# Reshaping a nanobody interface on glutathione S-transferase alpha-4

## The starting design

The starting design was a 120-residue nanobody lying across several helices and neighbouring loops of its target, the C-terminal domain of rat glutathione S-transferase alpha-4. All structures and binding outcomes described here were computed, and none was measured. Residues are numbered sequentially along each chain, without an antibody scheme.

Target sequence: DLKERVRIDMYADGTQDLMMMIIGAPFKAPQEKEESLALAVKRAKNRYFPVFEKILKDHGEAFLVGNQLSWADIQLLEAILMVEEVSAPVLSDFPLLQAFKTRISNIPTIKKFLQPGSQRKPPP

Starting nanobody: QVQLVESGGGMVQPGGSLRLSCAASGFTSIIRYMSWVRRAPGKGPEWVSVIWPLLGSTSYADSVEGRFTISRDNAKNTLYLQMNSLKPEDTALYYCARWYYLGGRLEVYWGQGTQVTVSS

The binder's CDR2 loop lay against the helices, with Trp52 on target Met19, Met20, Ile23 and Met82, Leu54 on target Leu77, Glu78 and Phe113, and Leu55 on target Trp71, Ile74 and Gln75. From CDR1, Tyr33 hydrogen-bonded to target Glu78 and Arg120. In CDR3, Trp99 covered target Ile23, Pro26 and Phe27, while Tyr101 met target Glu85 and Val86. Framework residues Val37, Pro45, Trp47 and Trp110 gathered around target Phe27.

A script chose the substitutions and applied each set to the running best, initially this design.

## Variant 1: Y33V/P53H

Y33V/P53H was predicted to destabilize the complex. Valine could not supply the hydrogen bonds that binder Tyr33 had made to target Glu78 and Arg120, and histidine replaced a rigid CDR2 proline resting on that same glutamate. The variant could not be placed reliably on the target, so its contacts and the cause of the loss remained uncertain.

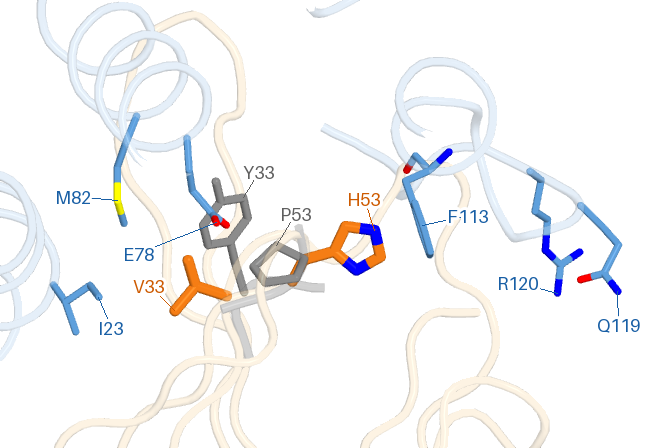
Y33V/P53H near target Glu78, Met82 and Arg120, with old side chains in gray, new ones in orange and target residues in blue. Dashes in these pictures mark polar contacts in a single prediction; the discussion ignores those that don't recur across predictions.

## Variant 2: L54V/R98N/L106F

Predicted binding was weaker with L54V/R98N/L106F. Binder Leu54 had fitted against target Leu77, Glu78 and Phe113, and binder Leu106 against target Ile22 and Pro26, whereas Arg98 in CDR3 only grazed the surface. Shortening one leucine or enlarging the other may have spoiled the fit, but no trustworthy arrangement emerged to show this.

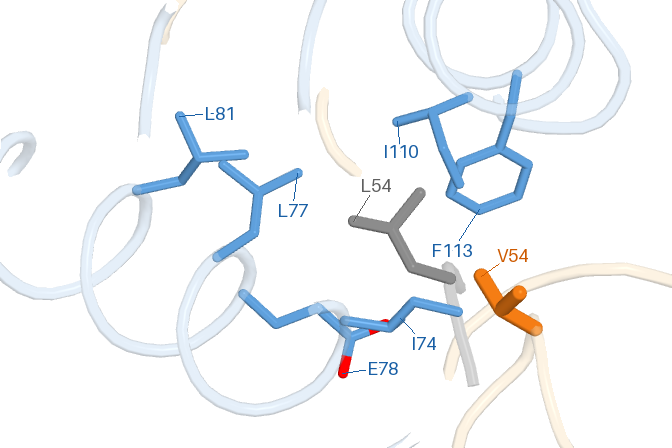
L54V among target Leu77, Glu78 and Phe113.

## Variant 3: L54W/L55M

L54W/L55M gave a predicted loss. These CDR2 leucines had covered a largely nonpolar patch including target Trp71, Ile74, Leu77 and Phe113. Both replacements were also hydrophobic, so the bulk of tryptophan or the flexibility of methionine may have mattered, although the bound geometry was unresolved.

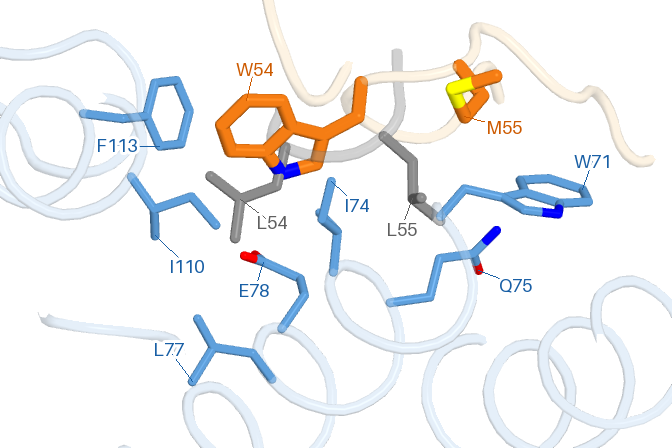
L54W/L55M beside target Trp71, Ile74, Leu77 and Phe113.

## Variant 4: R98H/Y101D

R98H/Y101D was predicted to bind more weakly. Binder Arg98 had little contact to lose, but binder Tyr101 had leaned on target Glu85 and Val86 and hydrogen-bonded to the Glu85 backbone. Aspartate removed the ring and would have brought a negative charge near that glutamate. Without a dependable model of the complex, repulsion remained only a plausible cause.

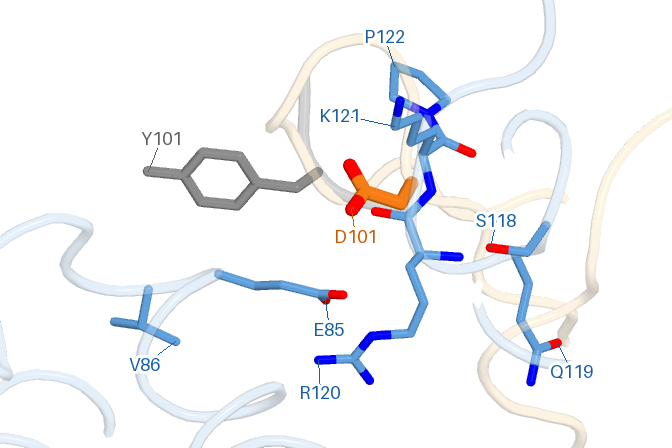
Y101D, laid onto the earlier design's pose, near target Glu85 and Val86.

## Variant 5: T28H/M34L/W52V

Predicted affinity was lower for T28H/M34L/W52V. Neither Thr28 nor Met34 in CDR1 had touched the target consistently, whereas binder Trp52 had spanned target Met19, Met20, Ile23 and Met82. Valine may have been too small for that hydrophobic patch, but the variant's placement was uncertain and the other substitutions could have altered the loop.

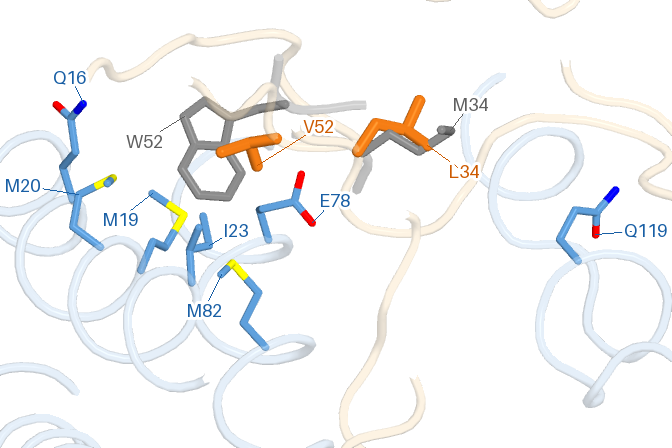
W52V and M34L, with target Met19, Met20, Ile23 and Met82.

## Variant 6: Y33Q/W52I/P53T

Y33Q/W52I/P53T left predicted binding about the same and was not kept. Binder Ile52 touched target Met19 and Glu78, while binder Gln33 and Thr53 made only glancing contact. The nanobody shifted, taking its Leu54 off target Leu77 but letting its Arg32 form a salt bridge with target Glu78 and reach target Leu81. These new contacts may have offset the loss of the aromatic rings.

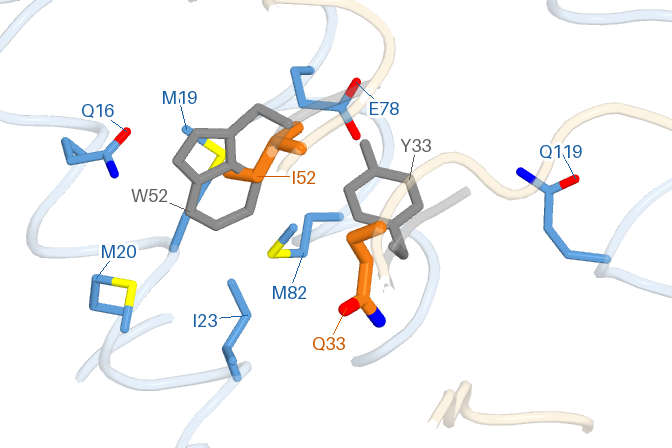
W52I and Y33Q, with target Met19, Glu78 and Met82.

## Variant 7: P53Q/Y101I

P53Q/Y101I was predicted to destabilize the complex, so the starting design remained the running best. Polar glutamine replaced the binder proline beside target Glu78, and isoleucine removed the ring and hydroxyl that had faced target Glu85. Either could have been costly, and the modelled complex was too uncertain to separate them.

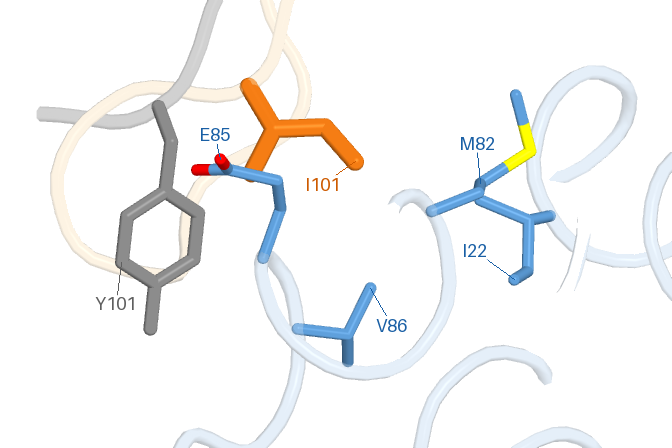
Y101I near target Ile22, Glu85 and Val86.

## Variant 8: Y101F/R105N

Y101F/R105N was predicted to bind more tightly and became the running best. Binder Phe101 gave up the hydrogen bond to the target backbone, but kept a ring against target Glu85 and Val86 and also reached target Ile22. Binder Arg105 had held a positive charge near target Lys33, while the neutral asparagine made no persistent contact.

Elsewhere, binder Ser57 gained a hydrogen bond to target Gln16, and binder Tyr33 lost its bond to target Glu78. Relief of repulsion, better nonpolar contact or both could explain the gain.

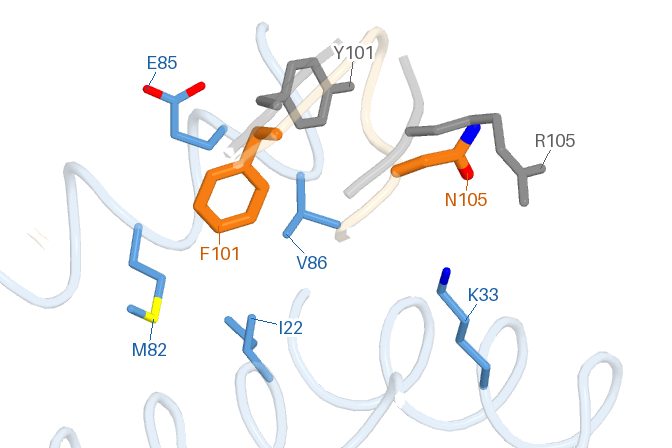
Y101F/R105N with target Ile22, Lys33, Glu85 and Val86.

## Variant 9: S29G/W52F/S57R

S29G/W52F/S57R brought a predicted gain and was carried forward. Where binder Ser57 had only hydrogen-bonded to target Gln16, the longer arginine lay along that residue, formed a salt bridge with target Asp13 and hydrogen-bonded to target Gln75. Binder Phe52 kept the tryptophan's contacts and added target Glu78 and Met82, while binder position 29 stayed peripheral. The charge pair and the fit of the smaller ring were both plausible contributors, though neither was tested alone.

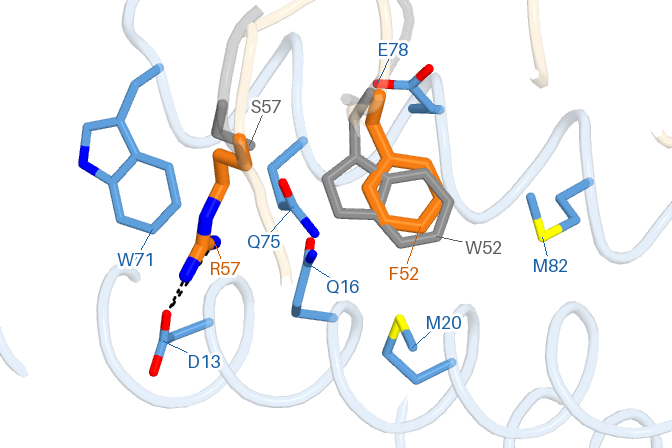
W52F and S57R with target Asp13, Gln16, Met20, Gln75 and Met82.

## Variant 10: L55I/F101A

Predicted binding was far weaker with L55I/F101A. Binder Ile55 still met target Trp71, Ile74 and Gln75, and added a backbone hydrogen bond to target Glu78. Binder Ala101, however, reached only target Glu85, losing the ring's contact with target Ile22 and Val86. That missing hydrophobic contact seemed the likelier cause, although isoleucine's different branching could also have contributed.

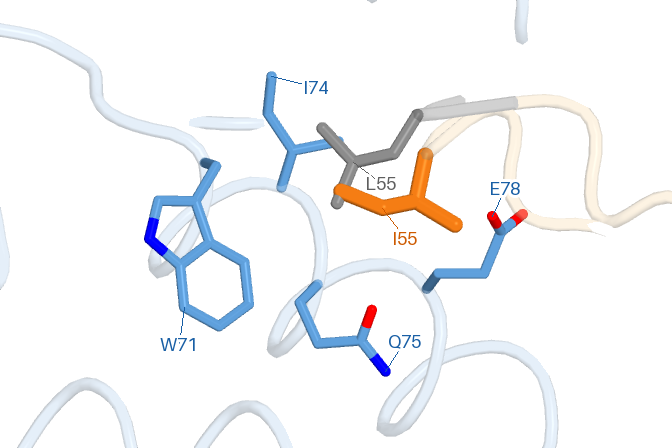
L55I against target Trp71, Ile74, Gln75 and Glu78.

## Variant 11: I30S/I31T/L55G

I30S/I31T/L55G produced a large predicted loss. In CDR1, Ser30 kept contact with target Phe113 but not Lys112, and Thr31 lost an already faint contact. In CDR2, glycine all but vacated the leucine's site on target Trp71, Ile74 and Gln75, and neighbouring binder Leu54 also came away from Ile74. Removing this side chain probably uncovered nonpolar surface and may have loosened the loop.

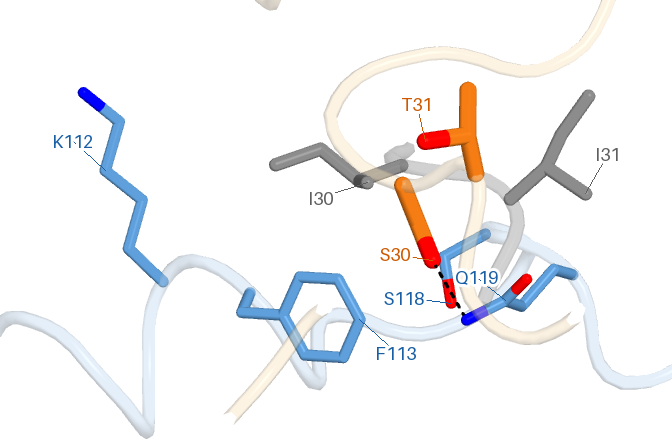
I30S and I31T near target Lys112, Phe113 and Ser118.

## Variant 12: R57K/G104D/L106M

R57K/G104D/L106M lowered predicted affinity. Binder Lys57 preserved the salt bridge to target Asp13 but lost arginine's contacts with target Gln16 and Gln75, suggesting that charge was only part of arginine's role. Binder Asp104 brushed target Glu85, a possibly unfavorable meeting of like charges, and binder Phe101 slipped off target Val86. Binder Met106 reproduced the leucine's contacts, making it the least obvious cause.

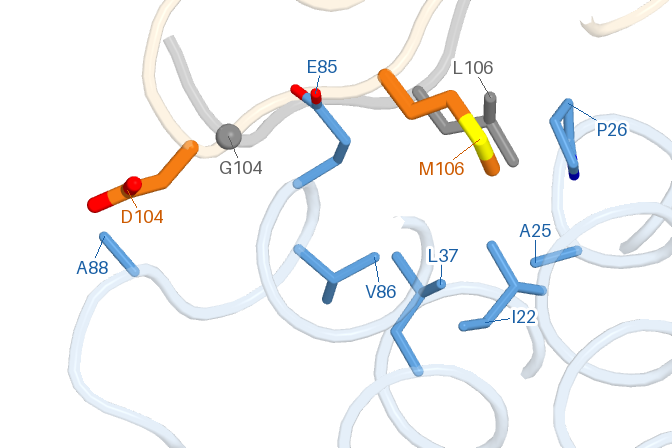
L106M and G104D with target Ile22, Pro26, Glu85 and Val86.

## Variant 13: P53L/W99Y

P53L/W99Y was predicted to stabilize the complex and became the running best. Binder Pro53 had rested on target Glu78, whereas leucine found a nonpolar partner in target Phe113. Binder Phe52 and Leu54 also stopped leaning on the glutamate, which now formed a salt bridge with binder Arg32. Trading hydrophobic neighbours for an opposite charge may have suited this acidic side chain.

Binder Tyr99 kept the tryptophan's hydrogen bond to the backbone of target Ile23 and added contact with target Pro26, so either substitution could have helped.

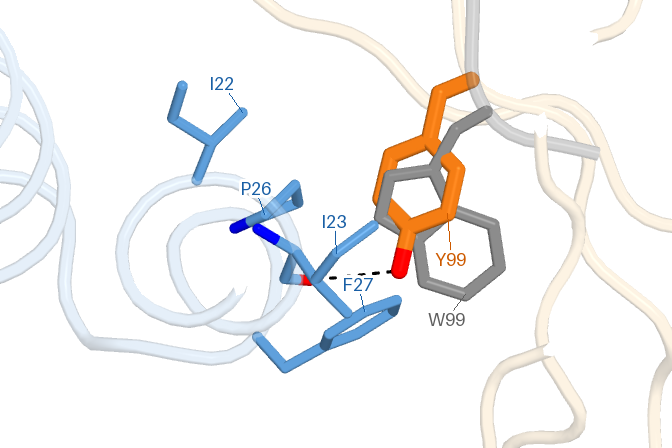
W99Y beside target Ile23, Pro26 and Phe27.

## Variant 14: I30S/I31T

Predicted affinity was essentially unchanged by I30S/I31T, and the pair was not retained. Binder Ser30 exchanged contact with target Leu114 and Pro116 for a hydrogen bond to the backbone of target Phe113, and binder Thr31 let go of target Gln119. This tolerance pointed to L55G as the main cause of the large loss in variant 11, although the running best had changed in between.

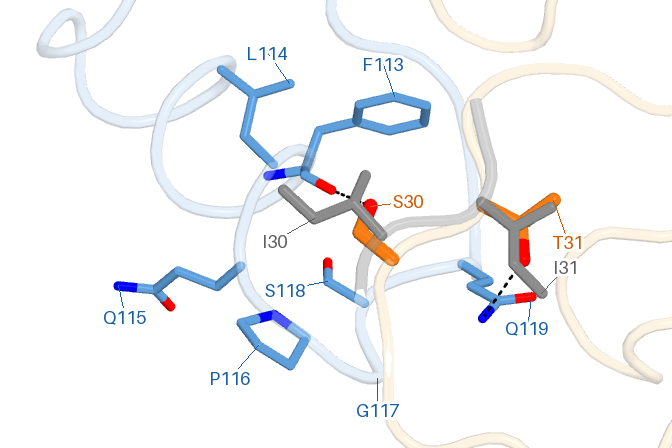
I30S/I31T with target Phe113, Leu114, Pro116 and Gln119.

## Variant 15: I31T/Y99W

I31T/Y99W was predicted to bind more weakly. Binder Trp99 made the same contacts as the tyrosine, so these did not explain the result. Binder Thr31 again left target Gln119, and binder Arg32 lost its salt bridge to target Glu78. Because I31T had been tolerated alongside I30S, the result suggested a preference for tyrosine at binder position 99, perhaps through how the whole nanobody settled.

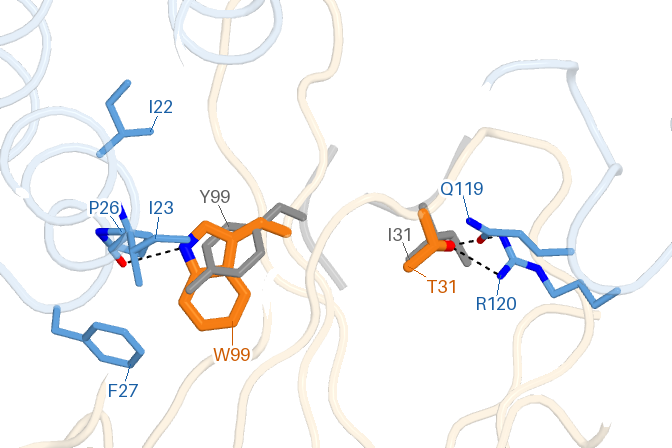
Y99W and I31T with target Ile23, Pro26, Phe27 and Gln119.

## Variant 16: V50F/L54Y

V50F/L54Y gave a predicted loss and was set aside. Binder Phe50 added contact with target Met19, and binder Tyr54 stayed on target Ile74 and Phe113. However, the nanobody moved: despite some new contacts, its Arg32 lost target Leu81 and a salt bridge to target Glu85, and its Phe52 left target Met20. The larger rings may have displaced neighbours that already fitted well.

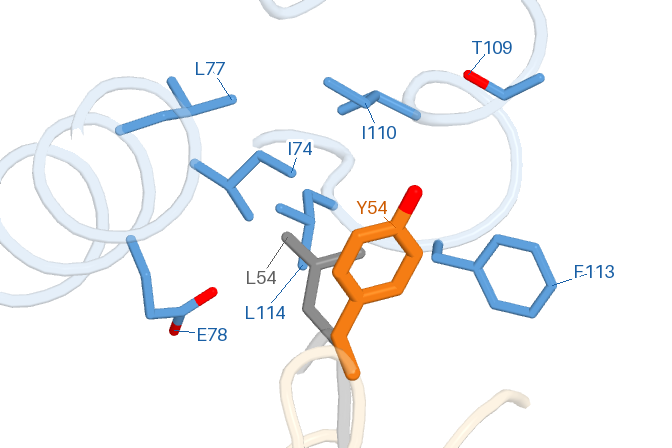
L54Y among target Ile74, Leu77 and Phe113.

## The resulting design

The overall best was variant 13, which carried S29G/W52F/P53L/S57R/W99Y/Y101F/R105N and was predicted to bind far more tightly than the starting design.

Final sequence: QVQLVESGGGMVQPGGSLRLSCAASGFTGIIRYMSWVRRAPGKGPEWVSVIFLLLGRTSYADSVEGRFTISRDNAKNTLYLQMNSLKPEDTALYYCARYYFLGGNLEVYWGQGTQVTVSS

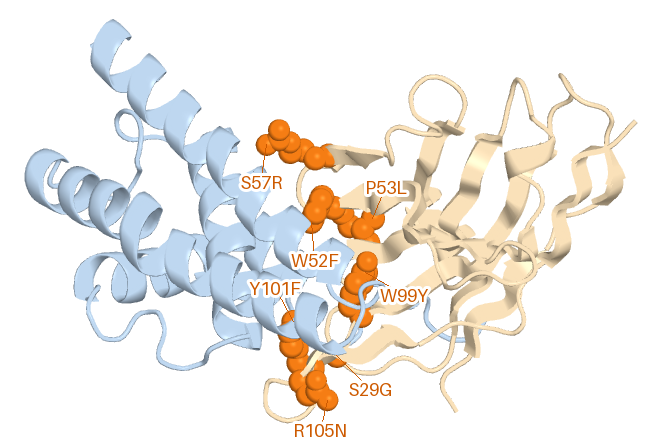
The whole final complex, with the target in pale blue, the binder in pale orange and side chains that differ from the start as orange spheres.

## What this target wants from a binder

The predictions favored a hydrophobic centre with closely matched side-chain sizes. In CDR2, that meant Phe52 on target Met19, Met20, Ile23 and Met82, and leucines at 53, 54 and 55 across target Phe113, Ile74 and Trp71. In CDR3, it meant Tyr99 bonded to the backbone of target Ile23, Phe101 against target Glu85 and Val86, and Leu106 on target Ile22 and Pro26. Nonpolar framework residues, never varied, enclosed target Phe27.

Around that centre, the predictions favored complementary polar groups: binder Arg57 for target Asp13 and Gln75, binder Arg32 for target Glu78 and Glu85, and a neutral binder Asn105 beside target Lys33.

They disfavored very small side chains at binder positions 55 and 101, bulky rings at 50 and 54, and acidic residues near target Glu85. Because every variant combined substitutions, these preferences were inferences, best supported where several variants agreed.